Substitutions in a minibinder against thioredoxin

A phenylalanine sits on a strand of thioredoxin from Actinomycetes, with a histidine two positions along, a proline-containing loop beyond that, and then a helix bearing both acidic and nonpolar side chains. This surface is the target site for a helical minibinder of 81 residues.

Target sequence: MPDDTAGLIELRAEDFEDVLAGNDFLVINFGASWCGPCRAFRTAYTDTADENRDITFALVDVEKQPELRTAFDVEAIPKIAVLRGGALVFAHEGALPEEALQDVLRQVRELDVEELRRAAAASRA

Starting binder sequence: SSPKVRKFQLELLARVYQRMYESGDLSGEEAERELRRMARLLRRIRRFIEENPEYAEEGRRVYRRMRRLYREYRRRVRRRR

Folding the sequences together gives this model.
């Protein structure tokens, strides 16, 4: 469906650094077109994105983006990664109920972003 | 990552497993994988407590909650068999 990615970014390896630099609160859903559990999770993911429009929600097709698959150590799909202030603050392989994903985001909102930016910068240095 | 971020990650994973248990929707074919992931999380929490004494009280709280959840989930999985 052309619009089931509406409000979602299809993330490619070539775009990743720009997307990360431009978005302090980023959620990534790693999947593939052949993955039944990924399709079943898509509704919860899309609904969560619609309820959190201040957060950037991205999709990665692991078949098309092997560099991102490797960078995020994706061993099973779907995989959810949450980045805040440049830091990876949550990762989970397996679908999540919508309420669990919403709860993750509520907890991430409570983090001190300046502390996270400092931590992320120190890790790269 | 920093100990503060590591603590947050472990707490969040424990909450995720609590939510999944409450939903009752883990598939039977995924049950053994989820039990192994939960057992691995328990070991990660223990290691975190050992490496970060300043967070030991908070870490032990997370550990106890996760251990209880692991035992309840394992019991549920066995009942279905």

All structures and binding effects described here are predicted by computation, and none has been measured. Each variant makes one substitution in the baseline, the best design so far. Substituted positions always belong to the binder, and every residue numbered 87 or higher belongs to the target.

What does R19Y do in the binder's first helix? The starting design cannot be placed reliably on the target, so the arginine has no contacts to compare.

Result: The variant is predicted to bind more tightly and becomes the baseline. Y19 rests against E99, A100 and D103 on the target helix. The ring may give that helix a surface to settle against, though the uncertain starting structure makes the cause hard to establish.

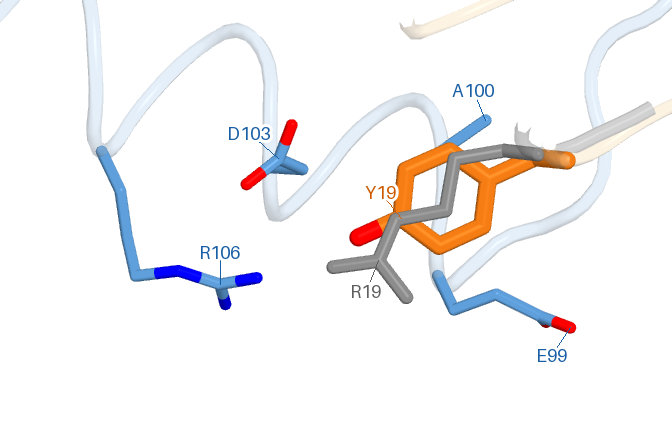
R19Y near E99, A100, D103 and R106, with the old side chain in gray, the new one in orange and target residues in blue. Only one of the repeated predictions is pictured each time, with dashes for its possible hydrogen bonds; some don't hold up in repeat predictions, and the text doesn't count them.

In the same binder helix, L13 touches the target's F90. What happens when L13N puts a small polar amide there?

Result: Predicted affinity increases, and N13 joins Y19 in the baseline. The asparagine also touches F90, so the contacts do not explain the gain. A compact polar group may be more comfortable than leucine beside the strand.

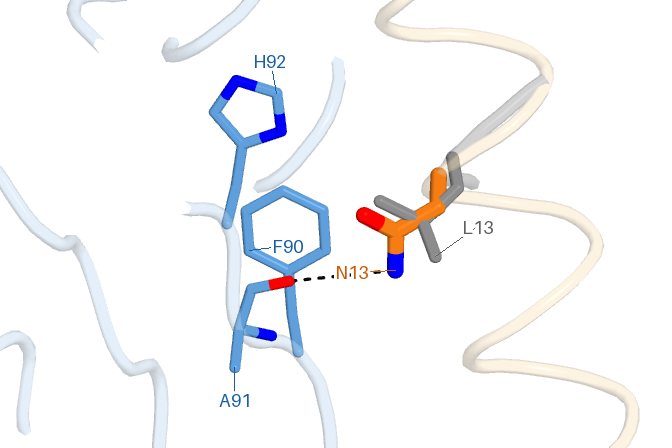
L13N beside target residues F90, A91 and H92.

How does N13K fare, exchanging that short neighbor of F90 for a long, positively charged one?

Result: It is a much poorer predicted binder, and N13 stays. The lysine keeps the F90 contact and forms hydrogen bonds to H92 and the backbone of A91, while binder M20 gains contact with H92. These bonds may fail to repay the cost of taking a charged group out of water.

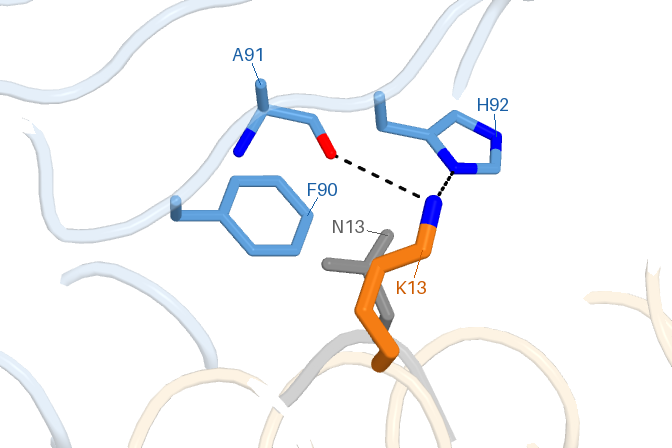
N13K beside target residues F90, A91 and H92.

A helical turn further on, binder V16 lies against the target's F90 and H92. What follows from V16N, which changes polarity more than size?

Result: Predicted affinity decreases sharply, so valine remains. The binder no longer has a dependable modelled position. A likely reason is that an amide needs hydrogen-bond partners and is poorly served where valine made nonpolar contact with the rings.

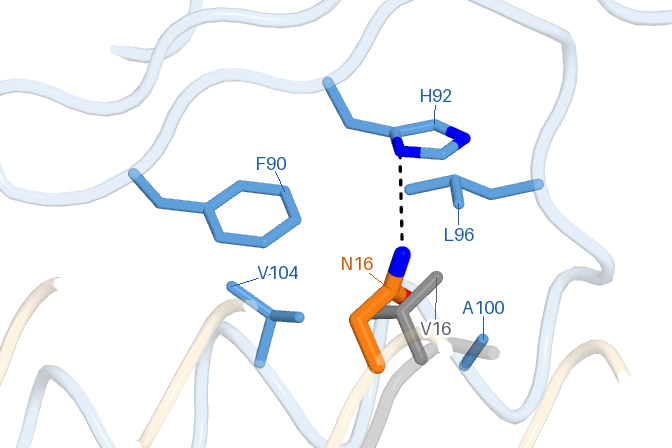
V16N with target residues F90, H92, L96, A100 and V104.

Binder Y19 meets E99, A100 and D103, a largely acidic patch. What is the effect of Y19K?

Result: The substitution is predicted to be tolerated, with little change, and the baseline keeps tyrosine. Lysine retains only the contact with D103. A ring is apparently not essential here, and positive charge alone is unlikely to explain why the original arginine does less well.

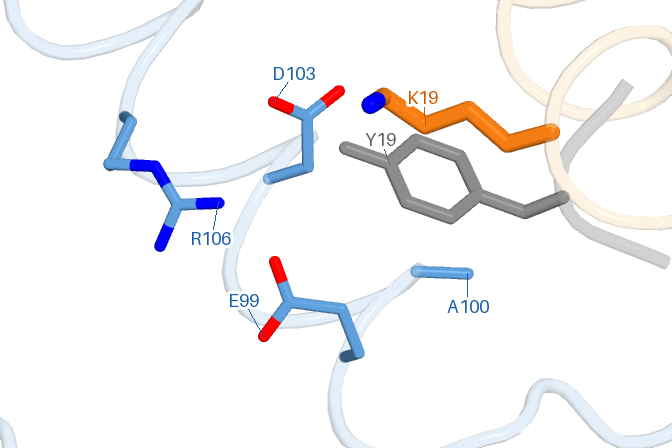
Y19K with target residues E99, A100, D103 and R106.

L12, in the first helix, touches both F90 on the target strand and V104 and Q107 on the target helix. What does the aromatic side chain of L12Y do between them?

Result: The variant is predicted to bind far more weakly and is set aside. No reliable arrangement of the complex emerges. The space between strand and helix probably fits leucine better than a long, rigid ring with a polar tip.

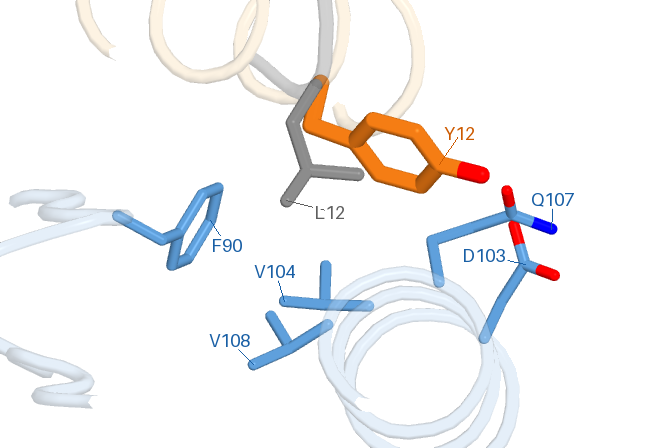
L12Y among target residues F90, D103, V104, Q107 and V108.

Late in the first helix, M20 contacts P97 in the target loop. How does the broad indole ring of M20W compare?

Result: Predicted affinity is much lower, and methionine is retained. Tryptophan reaches A95 and L96 as well as P97, so lost contact at this position is not the explanation. Its bulk may impose a strain that flexible methionine avoids.

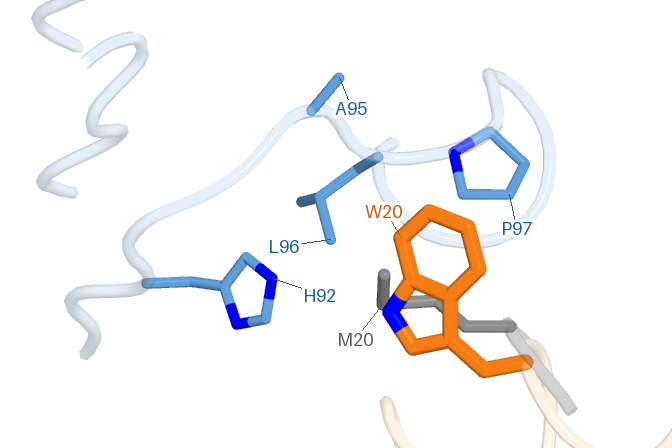
M20W with target residues H92, A95, L96 and P97.

Earlier in that helix, Q9 forms a hydrogen bond to the backbone of the target's L88 and leans on V89. What comes of making it aromatic with Q9F?

Result: The substitution is predicted to be very damaging and is dropped. Phenylalanine spreads along L88, V89, F90 and A91, but the hydrogen bond disappears and binder Y19 loses E99. The ring plausibly covers backbone groups that need a polar partner.

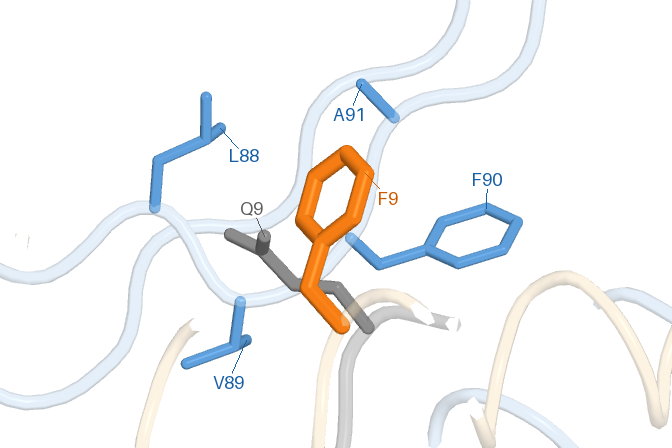
Q9F along target residues L88, V89, F90 and A91.

Next door, binder F8 nestles among the target's V89, Q107, V108 and L111. What happens with F8L, which is smaller but still hydrophobic?

Result: This is a far poorer predicted binder, so F8 stays. Leucine keeps V89 and L111 but loses Q107 and V108. Elsewhere, binder R15 gains packing against D103 and Y19 loses E99. In this baseline, the ring's reach to the target helix may help seat the binder.

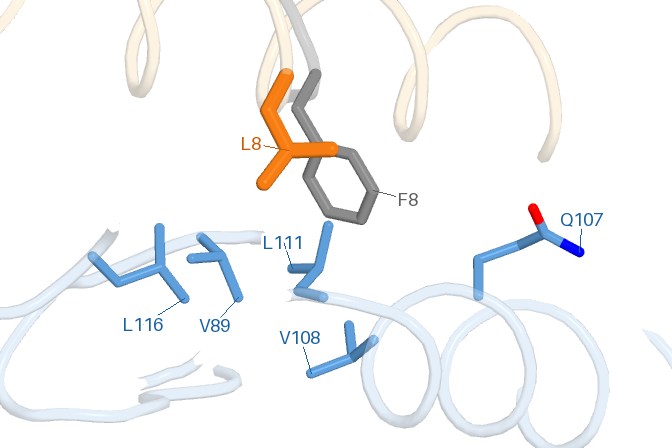
F8L among target residues V89, Q107, V108, L111 and L116.

Back at the valine that faces the target's F90 and H92, what does the much larger side chain of V16W bring?

Result: Predicted affinity decreases greatly, and the baseline is unchanged. The binder's placement becomes uncertain, as it does with asparagine. Together these variants suggest a snug site that calls for both small size and nonpolar character.

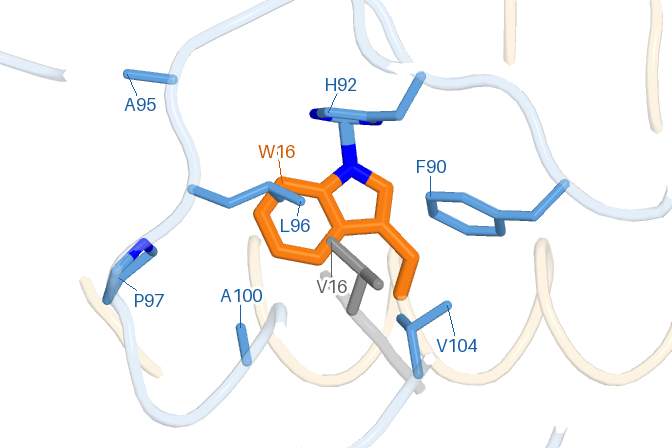
V16W with target residues F90, H92, A95, L96, P97, A100 and V104.

Q9E preserves glutamine's shape while adding a negative charge. How does that play out where Q9 bonds to the target's L88 backbone and touches V89?

Result: Predicted affinity is about the same, and Q9 is kept. Glutamate lies against V89 and F90 and forms a hydrogen bond to the backbone of A91. Set beside Q9F, this suggests that a polar link to the strand matters more than its exact attachment point.

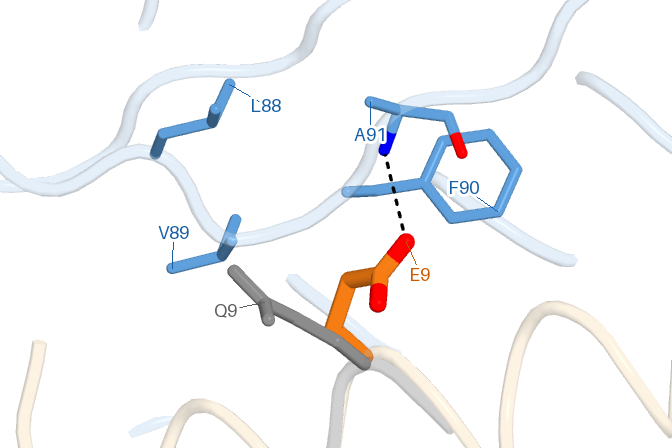
Q9E along target residues L88, V89, F90 and A91.

What if L12R places a positive charge where leucine meets the target's F90, V104 and Q107?

Result: The variant is predicted to bind more weakly, so leucine stays. Arginine keeps F90 and Q107 and makes a salt bridge with D103, but gives up V104. Binder V16 gains L96, while N13 loses F90 and R15 loses Q107. The charge pair seems a poor exchange for leucine's nonpolar fit.

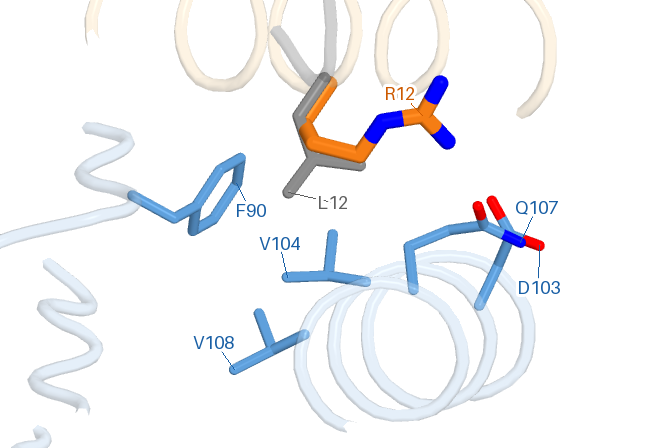
L12R among target residues F90, D103, V104, Q107 and V108.

N13Q lengthens the binder's amide side chain beside F90 by a single carbon. What is the consequence?

Result: Predicted affinity is lower, and asparagine remains. Glutamine forms a hydrogen bond to H92 but leaves F90. Both lysine and glutamine reach that histidine without a net benefit, which points to a preference for a short polar side chain.

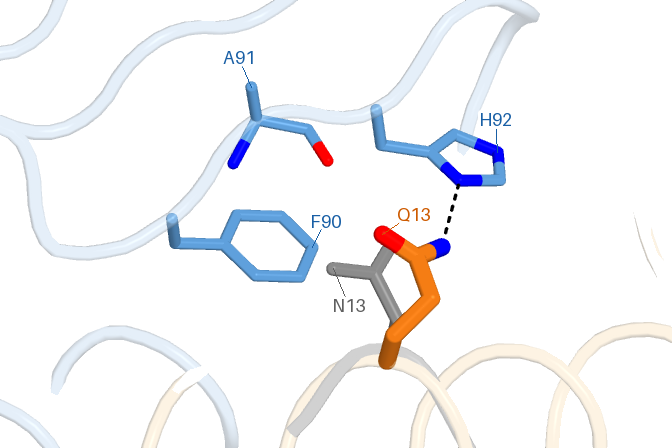
N13Q beside target residues F90, A91 and H92.

How does F8M perform, with a flexible chain replacing the ring that contacts the target's V89, Q107, V108 and L111?

Result: It is predicted to bind much more weakly and is not carried forward. Methionine touches L111 and L116, having left the ring's other partners. Binder V5 picks up A87 and L12 loses V104, hinting that the helix shifts to a less favorable seat.

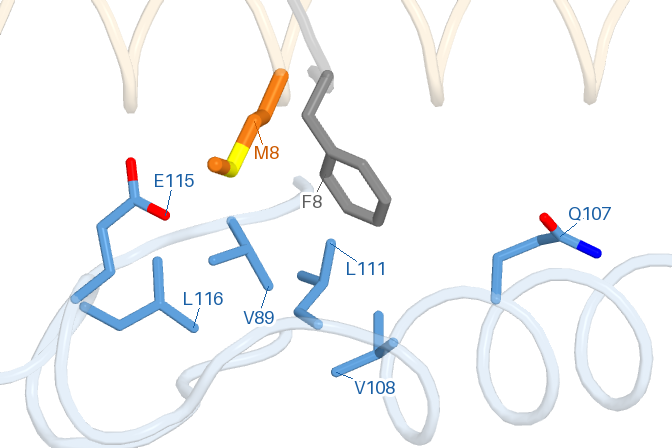
F8M among target residues V89, Q107, V108, L111, E115 and L116.

R15, midway along the first helix, makes a salt bridge with the target's D103 and lies against Q107. What does R15K, which conserves the charge, do?

Result: The variant is a poorer predicted binder, and R15 is retained. Lysine preserves the salt bridge but not the Q107 contact. Arginine's broad, flat end probably supplies useful packing in addition to charge.

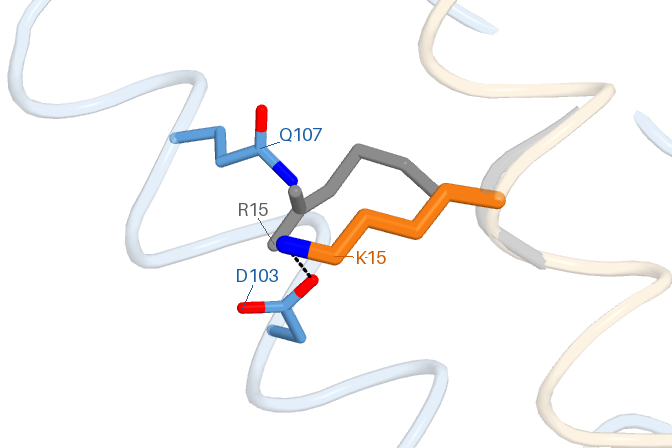
R15K with target residues D103 and Q107.

D25 sits in the binder loop after the first helix and makes no consistent contact with the target. What happens when D25F trades its carboxylate for a phenyl ring?

Result: Predicted affinity increases greatly, and F25 enters the baseline alongside N13 and Y19. The ring lies over A95, L96 and P97. Binder Y19 gains P97 while losing D103, and M20 gains H92. The likely benefit is a nonpolar interface that now extends across the target loop, although removing the negative charge may also help.

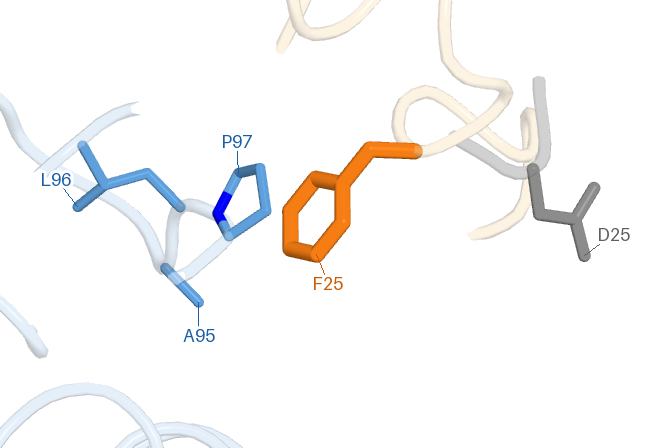
D25F with target residues A95, L96 and P97, the old binder laid onto the new pose.

With F25 present, binder M20 touches both H92 and P97. How does M20W fare in this setting?

Result: It is again predicted to be severely damaging, and M20 stays. This time the complex cannot be modelled with confidence. Large losses in both baselines support the idea that tryptophan is too bulky here.

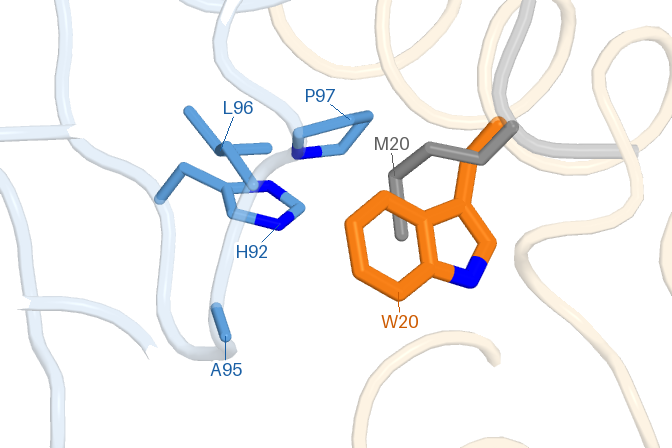
M20W near target residues H92, A95, L96 and P97.

Binder F8 still contacts the target's V89, Q107, V108 and L111. What is the effect of the branched side chain of F8I?

Result: Predicted affinity is essentially unchanged, and the baseline keeps F8. Isoleucine touches only L111, and binder L12 loses V104, so the contacts do not account for this tolerance. F25 may make the binder less dependent on position 8, but leucine and methionine are tested only without it, so side chain and background cannot be separated.

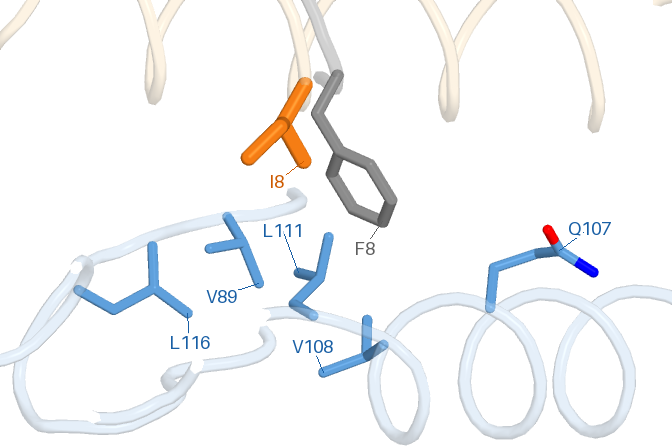
F8I among target residues V89, Q107, V108, L111 and L116.

What does L12H do, bringing a small polar ring to leucine's place against the target's F90, V104 and Q107?

Result: Predicted affinity decreases, and leucine is kept. Histidine holds on to F90 and Q107 but misses V104, while binder V16 gains A100. Arginine also misses V104, suggesting that this nonpolar contact is part of leucine's advantage.

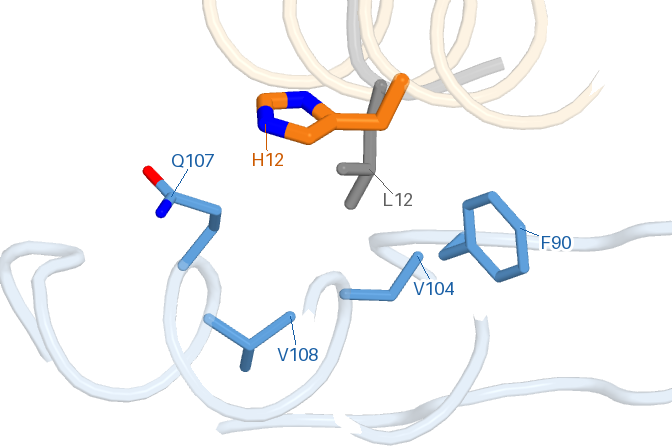
L12H among target residues F90, V104, Q107 and V108.

The best design overall carries L13N, R19Y and D25F. It is a far better predicted binder than the start, and its interface is modelled with confidence.

Final binder sequence: SSPKVRKFQLELNARVYQYMYESGFLSGEEAERELRRMARLLRRIRRFIEENPEYAEEGRRVYRRMRRLYREYRRRVRRRR

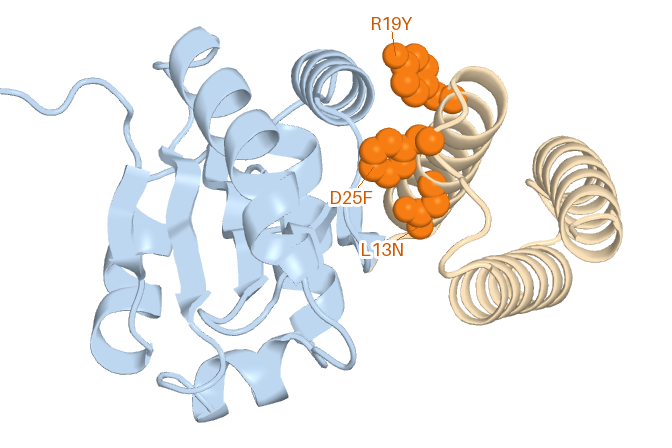
The whole final complex, with the target in pale blue, the binder in pale orange and the side chains that differ from the start as orange spheres.

For this target, the predictions favor a helix that lays closely fitting nonpolar side chains around F90. Leucine at binder position 12 spans F90, V104 and Q107, and a small valine at 16 rests on F90. Phenylalanine at 8 covers V89, Q107, V108 and L111, though isoleucine is tolerated in the design carrying F25. At the target loop, the favored residues are flexible methionine at 20 and phenylalanine at 25, which brings the largest predicted gain. Tyrosine at 19 meets P97, E99 and A100, with lysine doing about as well in an earlier baseline.

Around this core, the predictions favor a side chain at 9 that can hydrogen-bond to the strand backbone, a short asparagine at 13, and arginine at 15 to pair with D103 and lean on Q107. The final model also has binder K4 in a salt bridge with E115, V5 against V89, Y17 against H92, and R37 of the second helix bonded to the E93 backbone, although no variant tests these positions.

The predictions argue against tryptophan at 16 or 20, asparagine at 16, polar rings or arginine at 12, phenylalanine at 9, longer polar chains at 13, lysine at 15 and, at least without F25, leucine or methionine at 8. Extra contacts or hydrogen bonds often accompany lower predicted affinity here, so a side chain's size and polarity are a better guide than how much of the target it touches.